Researcher: The site on translation initiation factor 1A from the TACK group of archaea mixes exposed leucines and aromatic rings with basic side chains and polar backbone. How does a helical minibinder of 94 residues cover the greasy parts while satisfying the polar ones?

Target: MSKNEEGSSRELVLPGEGQLVGVVAQLLGFNRVKVKCADGKTRICRIPGKMIKKIWLREGDLVLVAPWDFQSDQKGDIIWRYDRNEIKILKSKGLLGVLA

Starting binder: MSNEKFIKLLEEIIRLLKEFKEKYKRKKNEEEYYKFVDKIIELQLRNMDEEDFKLYNKYINYDKLKEASDDPLKDLELYIKVYERVLEEAKKQQ

Folding the sequences together gives this model.
Amino acid sequence: MSKNEEGSSRELVLPGEGQLVGVVAQLLGFNRVKVKCADGKTRICRIPGKMIKKIWLREGDLVLVAPWDFQSDQKGDIIWRYDRNEIKILKSKGLLGVLA
Amino acid sequence: MSNEKFIKLLEEIIRLLKEFKEKYKRKKNEEEYYKFVDKIIELQLRNMDEEDFKLYNKYINYDKLKEASDDPLKDLELYIKVYERVLEEAKKQQ
Repeated sequence: MSKNEEGSSRELVLPGEGQLVGVVAQLLGFNRVKVKCADGKTRICRIPGKMIKKIWLREGDLVLVAPWDFQSDQKGDIIWRYDRNEIKILKSKGLLGVLA
Repeated sequence: MSNEKFIKLLEEIIRLLKEFKEKYKRKKNEEEYYKFVDKIIELQLRNMDEEDFKLYNKYINYDKLKEASDDPLKDLELYIKVYERVLEEAKKQQ
């Protein structure tokens, strides 16, 4: 069991039901982000208030997207940002879809 | 889009932000704020291409924006500065 430290490894967060990986295409301002997702769809995503101070995004970052119930093909929330080691694991698990 | 059209878009967005900021100061309404934000996002998506977004993203820094966080008035003030900086840089590129 790893311990949570600054700069240490953390437990990999995998997509749950209905969730998928995406890549940040553009930062739109006002906590809105255009994300190209593993299913080939592009979504306008929000950084939820509880995540605003935890997630710092740049163009090209890989993120975990939870599509909204309404307009699920076009809208979603960003709930995680992956680091380089996590991306390697996601790739090996085939979770990048069209992003690979 | 052409640099001239991009400059005009930025100028329009800045005017809209400043007008909405004054409205919001007089009568704070978060629902109207989020509808306004949606309009700005749609205006950008409709009119900006990849190169326009590349310049915009160069000056938008979520680390700095986290200082403004969830306060609509502070976010409006911060984004006016962001758009003004992007406008300044766009004018330099001629």

Modeller: All structures and binding effects here are computed, and none is measured. Initially, binder Ile41, Phe53 and Tyr56 surround target Leu28, while binder Leu17, Val37 and Tyr79 cover target Phe30. Binder Gln44, Tyr56, Asn57 and Tyr79 hydrogen-bond to target backbone. Each mutant changes the incumbent, the best binder so far, and is compared with it.

Researcher: Take p.Ile60Phe/p.Tyr62Asn. In helix 3, Ile60 rests on target Leu27 and Tyr62 grazes target Trp56.

Modeller: Computed binding goes down. Asn62 meets Trp56, but Phe60 moves to target Gly29, and binder Asn57 stops packing on Leu27. Uncovering that leucine may be the cost.

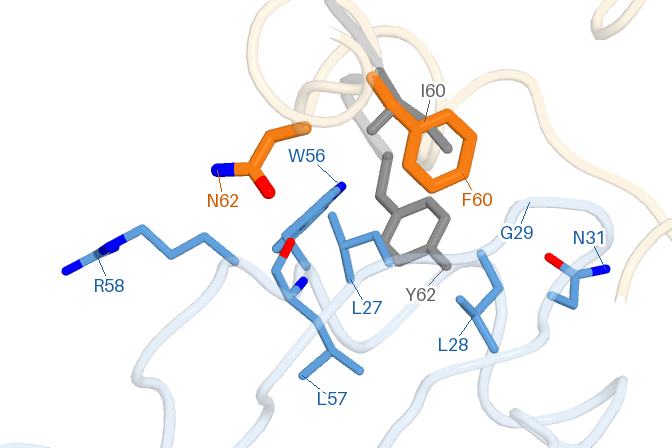
p.Ile60Phe/p.Tyr62Asn, old side chains gray and new ones orange, with target residues including Leu27, Gly29 and Trp56 in blue. In every panel, a dashed line is a polar contact in that particular model; the text follows the consensus of the predictions, so the two can differ.

Researcher: What about p.Asp38Gln/p.Phe53Ile? Asp38 brushes target Arg32; Phe53 lies against target Gln26 and Leu28.

Modeller: Computed binding drops sharply. Gln38 finds no steady partner and Ile53 keeps only Gln26. Binder Tyr56 releases Leu28, and binder Asn57 stops packing on Leu27. The ring may brace this patch, though either change could be responsible.

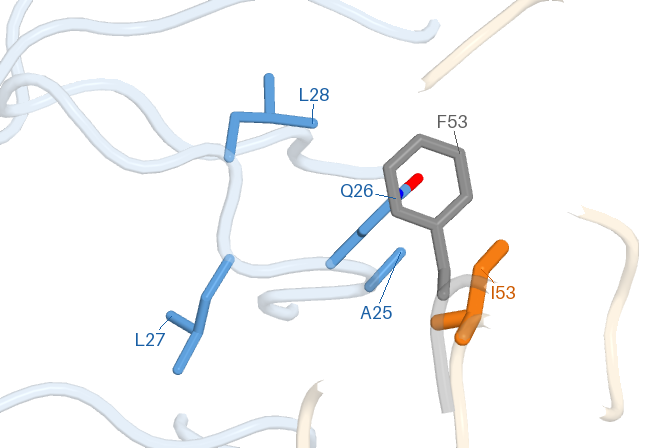
p.Phe53Ile beside target Gln26, Leu27 and Leu28.

Researcher: And p.Ile41Phe/p.Asn57Val? Ile41, in helix 2, contacts target Leu28 and Arg32. Asn57 packs on target Leu27 and hydrogen-bonds to its backbone.

Modeller: Computed binding goes far down, and no reliable pose emerges. Phenylalanine might crowd the interface, and valine's side chain cannot hydrogen-bond.

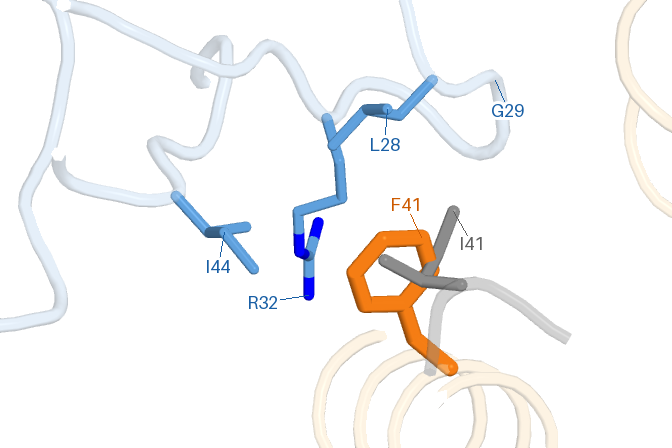
p.Ile41Phe with target Leu28, Gly29, Arg32 and Ile44.

Researcher: In helix 4, Tyr83 only skims target Leu28 and Phe30. What does p.Tyr83Arg do?

Modeller: It lowers computed binding. Arg83 grazes target Gly29 and Phe30, while binder Tyr56 loses Leu28 and binder Tyr79 loses its hydrogen bond. Tyr83 probably supports those neighbours.

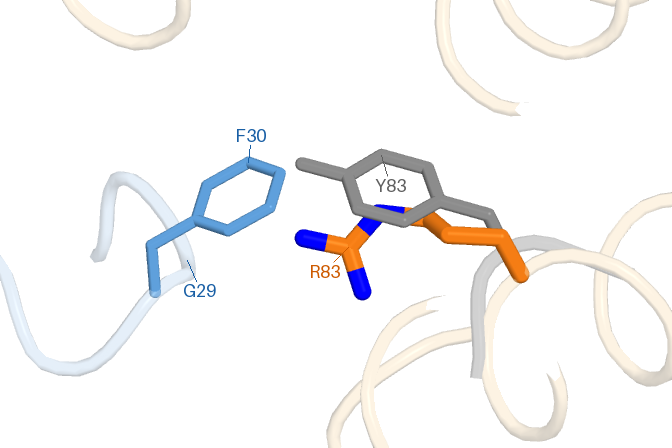
p.Tyr83Arg near target Gly29 and Phe30, with the old binder laid onto the new pose.

Researcher: How does p.Ile41Thr fare, shrinking the side chain against target Leu28 and Arg32?

Modeller: Computed binding holds about level, and the incumbent stays. Thr41 hardly reaches either, and binder Tyr79 loses its hydrogen bond. Possibly in compensation, binder Asp38 forms a salt bridge with Arg32, and binder Asp75 and Leu76 meet target Phe30.

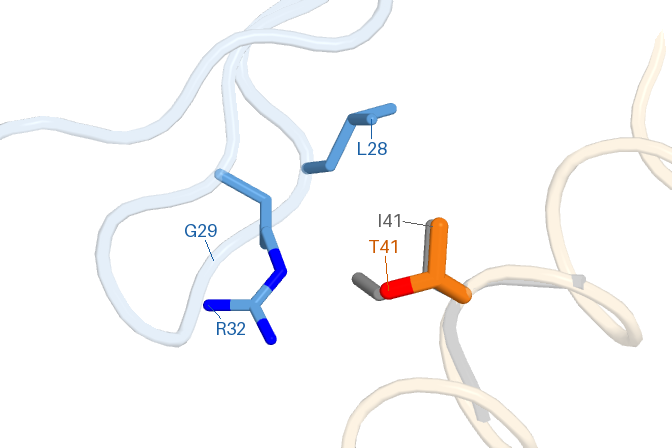
p.Ile41Thr facing target Leu28, Gly29 and Arg32.

Researcher: Consider p.Asn57Ile, replacing the amide bonded to target Leu27's backbone.

Modeller: Down goes computed binding. Ile57 scarcely touches Leu27, and binder Ile60 loses it too. Extra hydrophobicity apparently cannot replace that hydrogen bond.

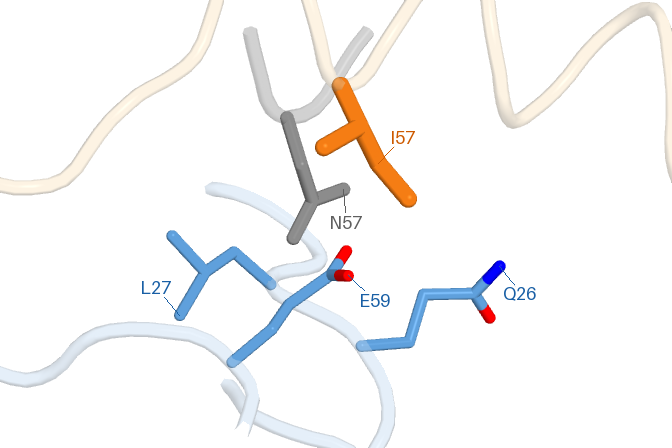
p.Asn57Ile near target Gln26, Leu27 and Glu59.

Researcher: Asp63, in helix 3, lightly touches target Trp56. What happens with p.Asp63Glu?

Modeller: Computed binding goes up, making this the incumbent. Glu63 has no steady target contact, binder Lys66 leaves Trp56, and binder Tyr79 loses its hydrogen bond. The contacts don't explain the gain; glutamate's greater preference for helices might.

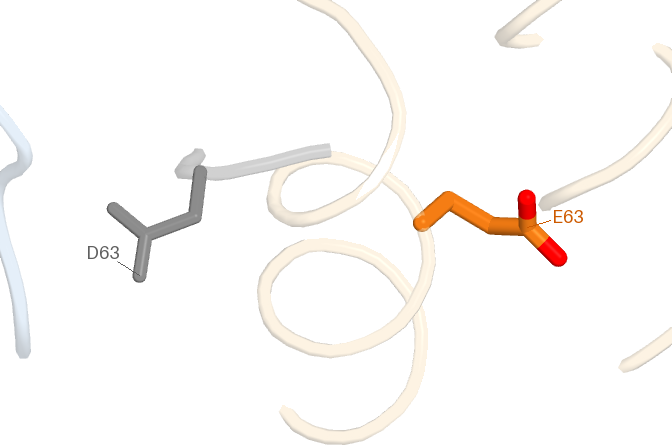
p.Asp63Glu, with the old binder laid onto the new pose and no target residue close enough to draw.

Researcher: Then p.Tyr56His/p.Asn61Asp? Tyr56 packs on target Leu28 and bonds to its backbone. Asn61 skims target Leu27, Trp56, Leu57 and Arg58.

Modeller: Computed binding falls steeply. His56 only brushes target Leu28 and Gly29, and Asp61 has no lasting contact. Despite gains elsewhere, binder Leu45 and Ile60 release target Ile44 and Leu27, respectively. Histidine may be too short, though its effect is not isolated.

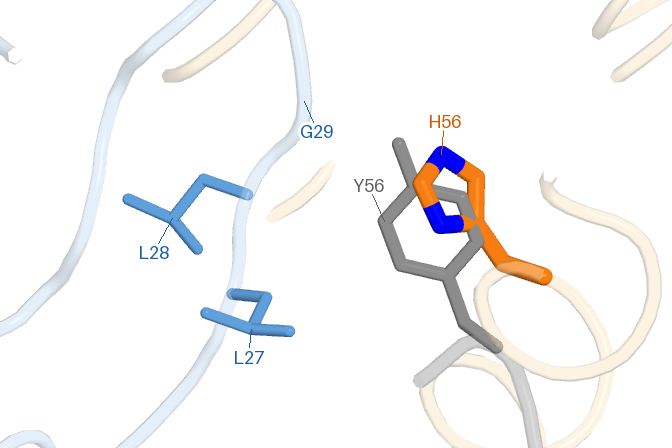
p.Tyr56His against target Leu27, Leu28 and Gly29.

Researcher: How about p.Tyr62Glu/p.Leu65Val? Tyr62 now has no steady partner, and Leu65 rests on target Trp56.

Modeller: Computed binding rises, and both changes join p.Asp63Glu in the incumbent. Val65 still rests on Trp56, while Glu62 makes no steady contact. Negative charge may suit this basic target, but the contacts offer no explanation and neither change can be credited alone.

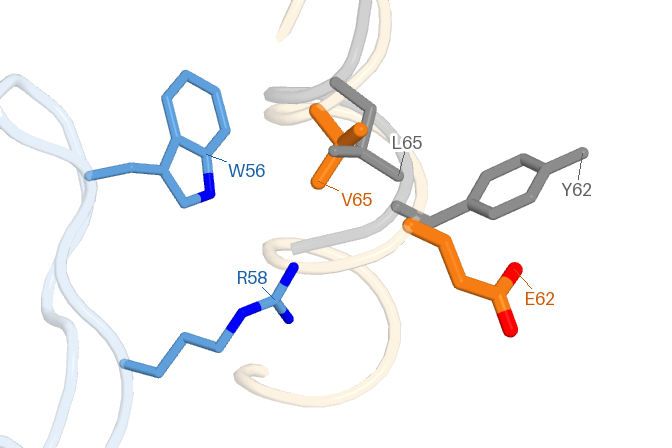
p.Tyr62Glu/p.Leu65Val near target Trp56 and Arg58.

Researcher: In p.Asn29Asp/p.Tyr33Phe, Asn29 is a loop residue without steady target contact, and Tyr33 grazes target Phe30.

Modeller: Computed binding barely moves, so neither is kept. Asp29 remains unengaged, while binder Phe33, Asp75 and Leu76 pack on Phe30. That ring may already be covered well enough.

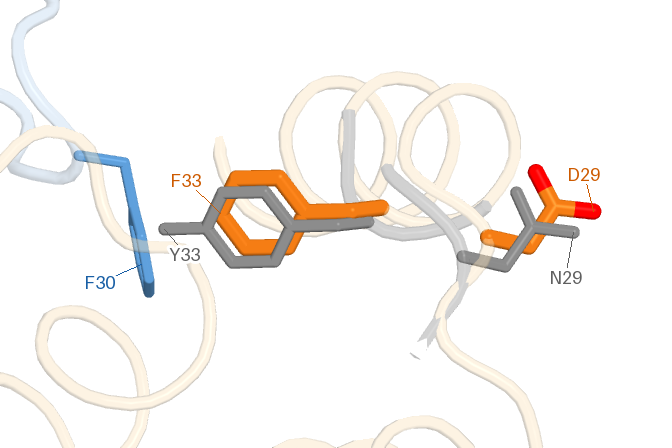
p.Asn29Asp/p.Tyr33Phe with target Phe30.

Researcher: What does p.Tyr56Met do, given tyrosine's packing and backbone bond at target Leu28?

Modeller: Computed binding declines. Met56 keeps the packing but lacks the bond, even as binder Asp38 pairs with target Arg32 and binder Tyr79 regains its bond to target Phe30. Together with the histidine mutant, this suggests that tyrosine's reach and hydroxyl matter.

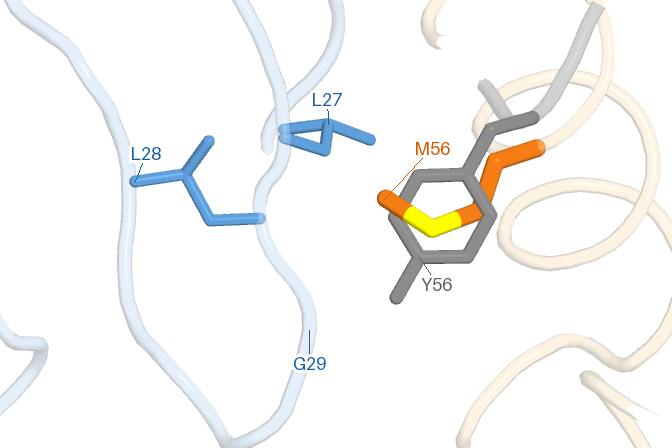
p.Tyr56Met beside target Leu27, Leu28 and Gly29.

Researcher: And p.Leu45Met/p.Asn57Gly? Leu45 covers target Ile44, and Asn57 bonds to target Leu27.

Modeller: This pair sends computed binding down. Met45 switches to target Leu28 and Lys34, and Gly57 hardly touches Leu27. Glycine removes the amide and may loosen the helix, though leaving Ile44 could also contribute.

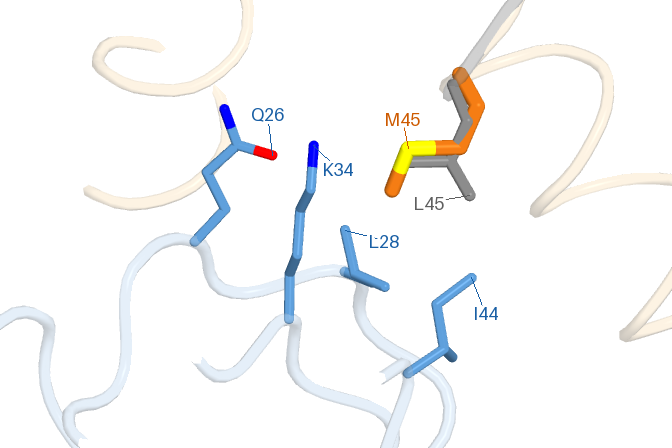
p.Leu45Met among target Gln26, Leu28, Lys34 and Ile44.

Researcher: Take p.Glu50Lys/p.Leu76Lys. Glu50 brushes target Gln26, and Leu76 brushes target Phe30.

Modeller: Computed binding is lower. Neither lysine finds a steady partner, although binder Ile40 and Tyr83 now pack on Phe30. Added positive charge plausibly sits poorly near a basic target.

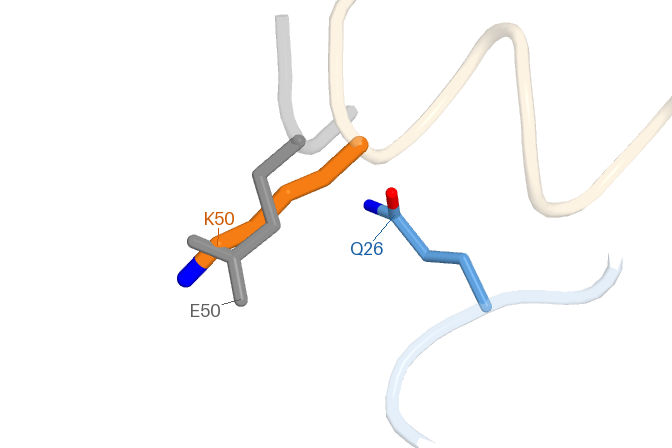
p.Glu50Lys near target Gln26.

Researcher: What of p.Leu17Phe/p.Glu50Trp? Leu17, in helix 1, lies against target Phe30, and Glu50 skims target Gln26.

Modeller: Computed binding plunges. Phe17 still meets Phe30, but Trp50 has no steady contact, the pose shifts, and binder Val65 leaves target Trp56. Added bulk may be the cause, or losing the acid at 50, which the lysine mutant also lacks.

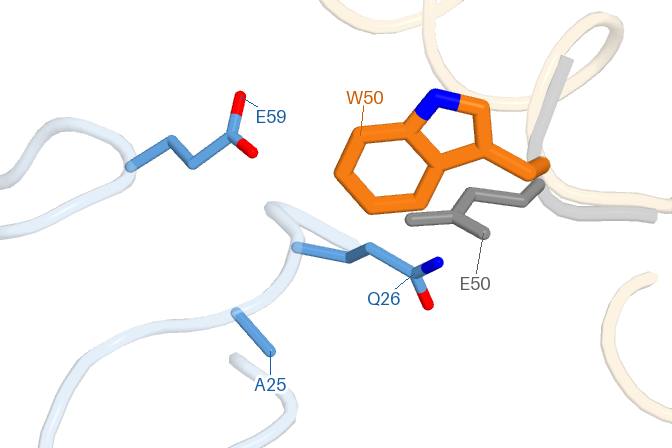
p.Glu50Trp with target Ala25, Gln26 and Glu59.

Researcher: Tyr34, in helix 2, just reaches target Arg32. How does p.Tyr34Glu compare?

Modeller: Computed binding is essentially unchanged, so the incumbent stands. Glu34 forms salt bridges with target Arg32 and Arg46, and binder Asp38 also pairs with Arg32. Such pairs may only repay the cost of shedding water.

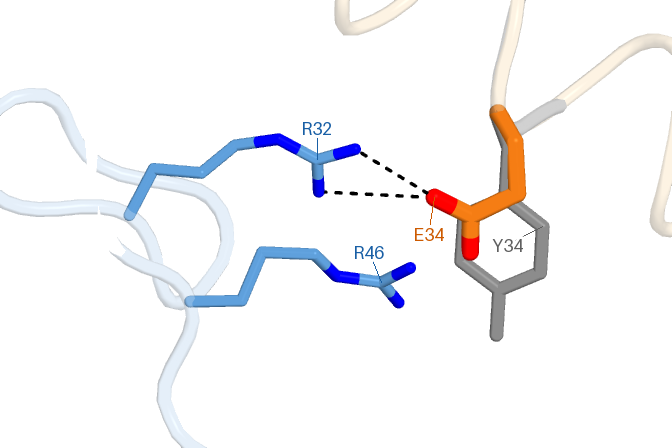
p.Tyr34Glu facing target Arg32 and Arg46.

Researcher: And p.Phe53Tyr, adding a hydroxyl to the ring on target Gln26 and Leu28?

Modeller: Computed binding stays about the same, and the change is not carried forward. Tyr53 keeps both contacts, and binder Lys64 gains a hydrogen bond to target Leu57's backbone. Either ring seems to serve.

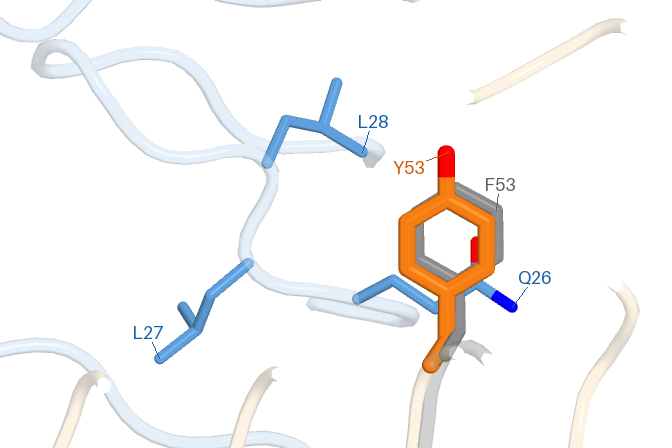
p.Phe53Tyr against target Gln26, Leu27 and Leu28.

Researcher: What about p.Asn57Gln/p.Tyr79Lys? Asn57 bonds to target Leu27, and Tyr79 covers target Gly29 and Phe30.

Modeller: Computed binding goes down heavily. Lys79 keeps those contacts, but Gln57 bonds to target Glu59 instead. Despite some new contacts, binder Leu45, Ile60 and Val65 release target Ile44, Leu27 and Trp56, respectively. The longer amide may misalign helix 3, though losing the ring could matter too.

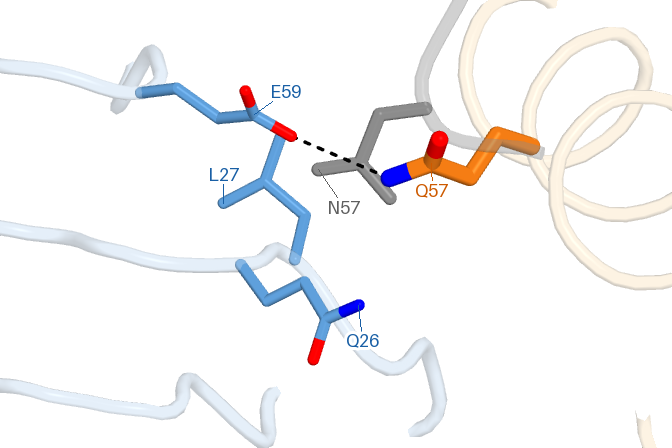
p.Asn57Gln near target Gln26, Leu27 and Glu59.

Researcher: Which design comes out best overall?

Modeller: The one carrying p.Tyr62Glu/p.Asp63Glu/p.Leu65Val, whose computed binding is up from the start. Its confidently predicted interface retains the central contacts, with binder Lys64, Val65 and Ala68 against target Trp56.

Final binder: MSNEKFIKLLEEIIRLLKEFKEKYKRKKNEEEYYKFVDKIIELQLRNMDEEDFKLYNKYINEEKVKEASDDPLKDLELYIKVYERVLEEAKKQQ

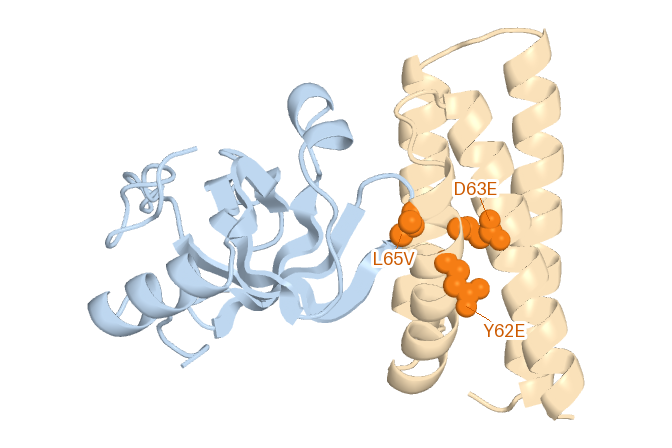
The final complex, target pale blue and binder pale orange, with side chains that differ from the start as orange spheres.

Researcher: So what does this target want from a binder?

Modeller: The predictions favor hydrogen bonds to the backbone of target Leu27 and Leu28, surrounded by nonpolar packing. Binder Asn57 and Tyr56 have the clearest support, since single replacements lower computed binding. Gln44 supplies another such bond but is never varied.

Around these, the binder's favored pattern is an aromatic ring at 53, a supporting tyrosine at 83, and isoleucine or threonine at 41. Leu45 covers target Ile44, Ile60 covers target Leu27, and Leu17, Val37 and Tyr79 cover target Phe30, though no mutant isolates their roles. Glutamates at 62 and 63, with valine at 65, suit the edge near target Trp56.

The predictions discourage giving up the bonds from binder positions 56 and 57 and, less certainly, adding positive charge or enlarging positions 17, 41 and 60. Extra salt bridges or more packing on target Phe30 bring no evident computed gain.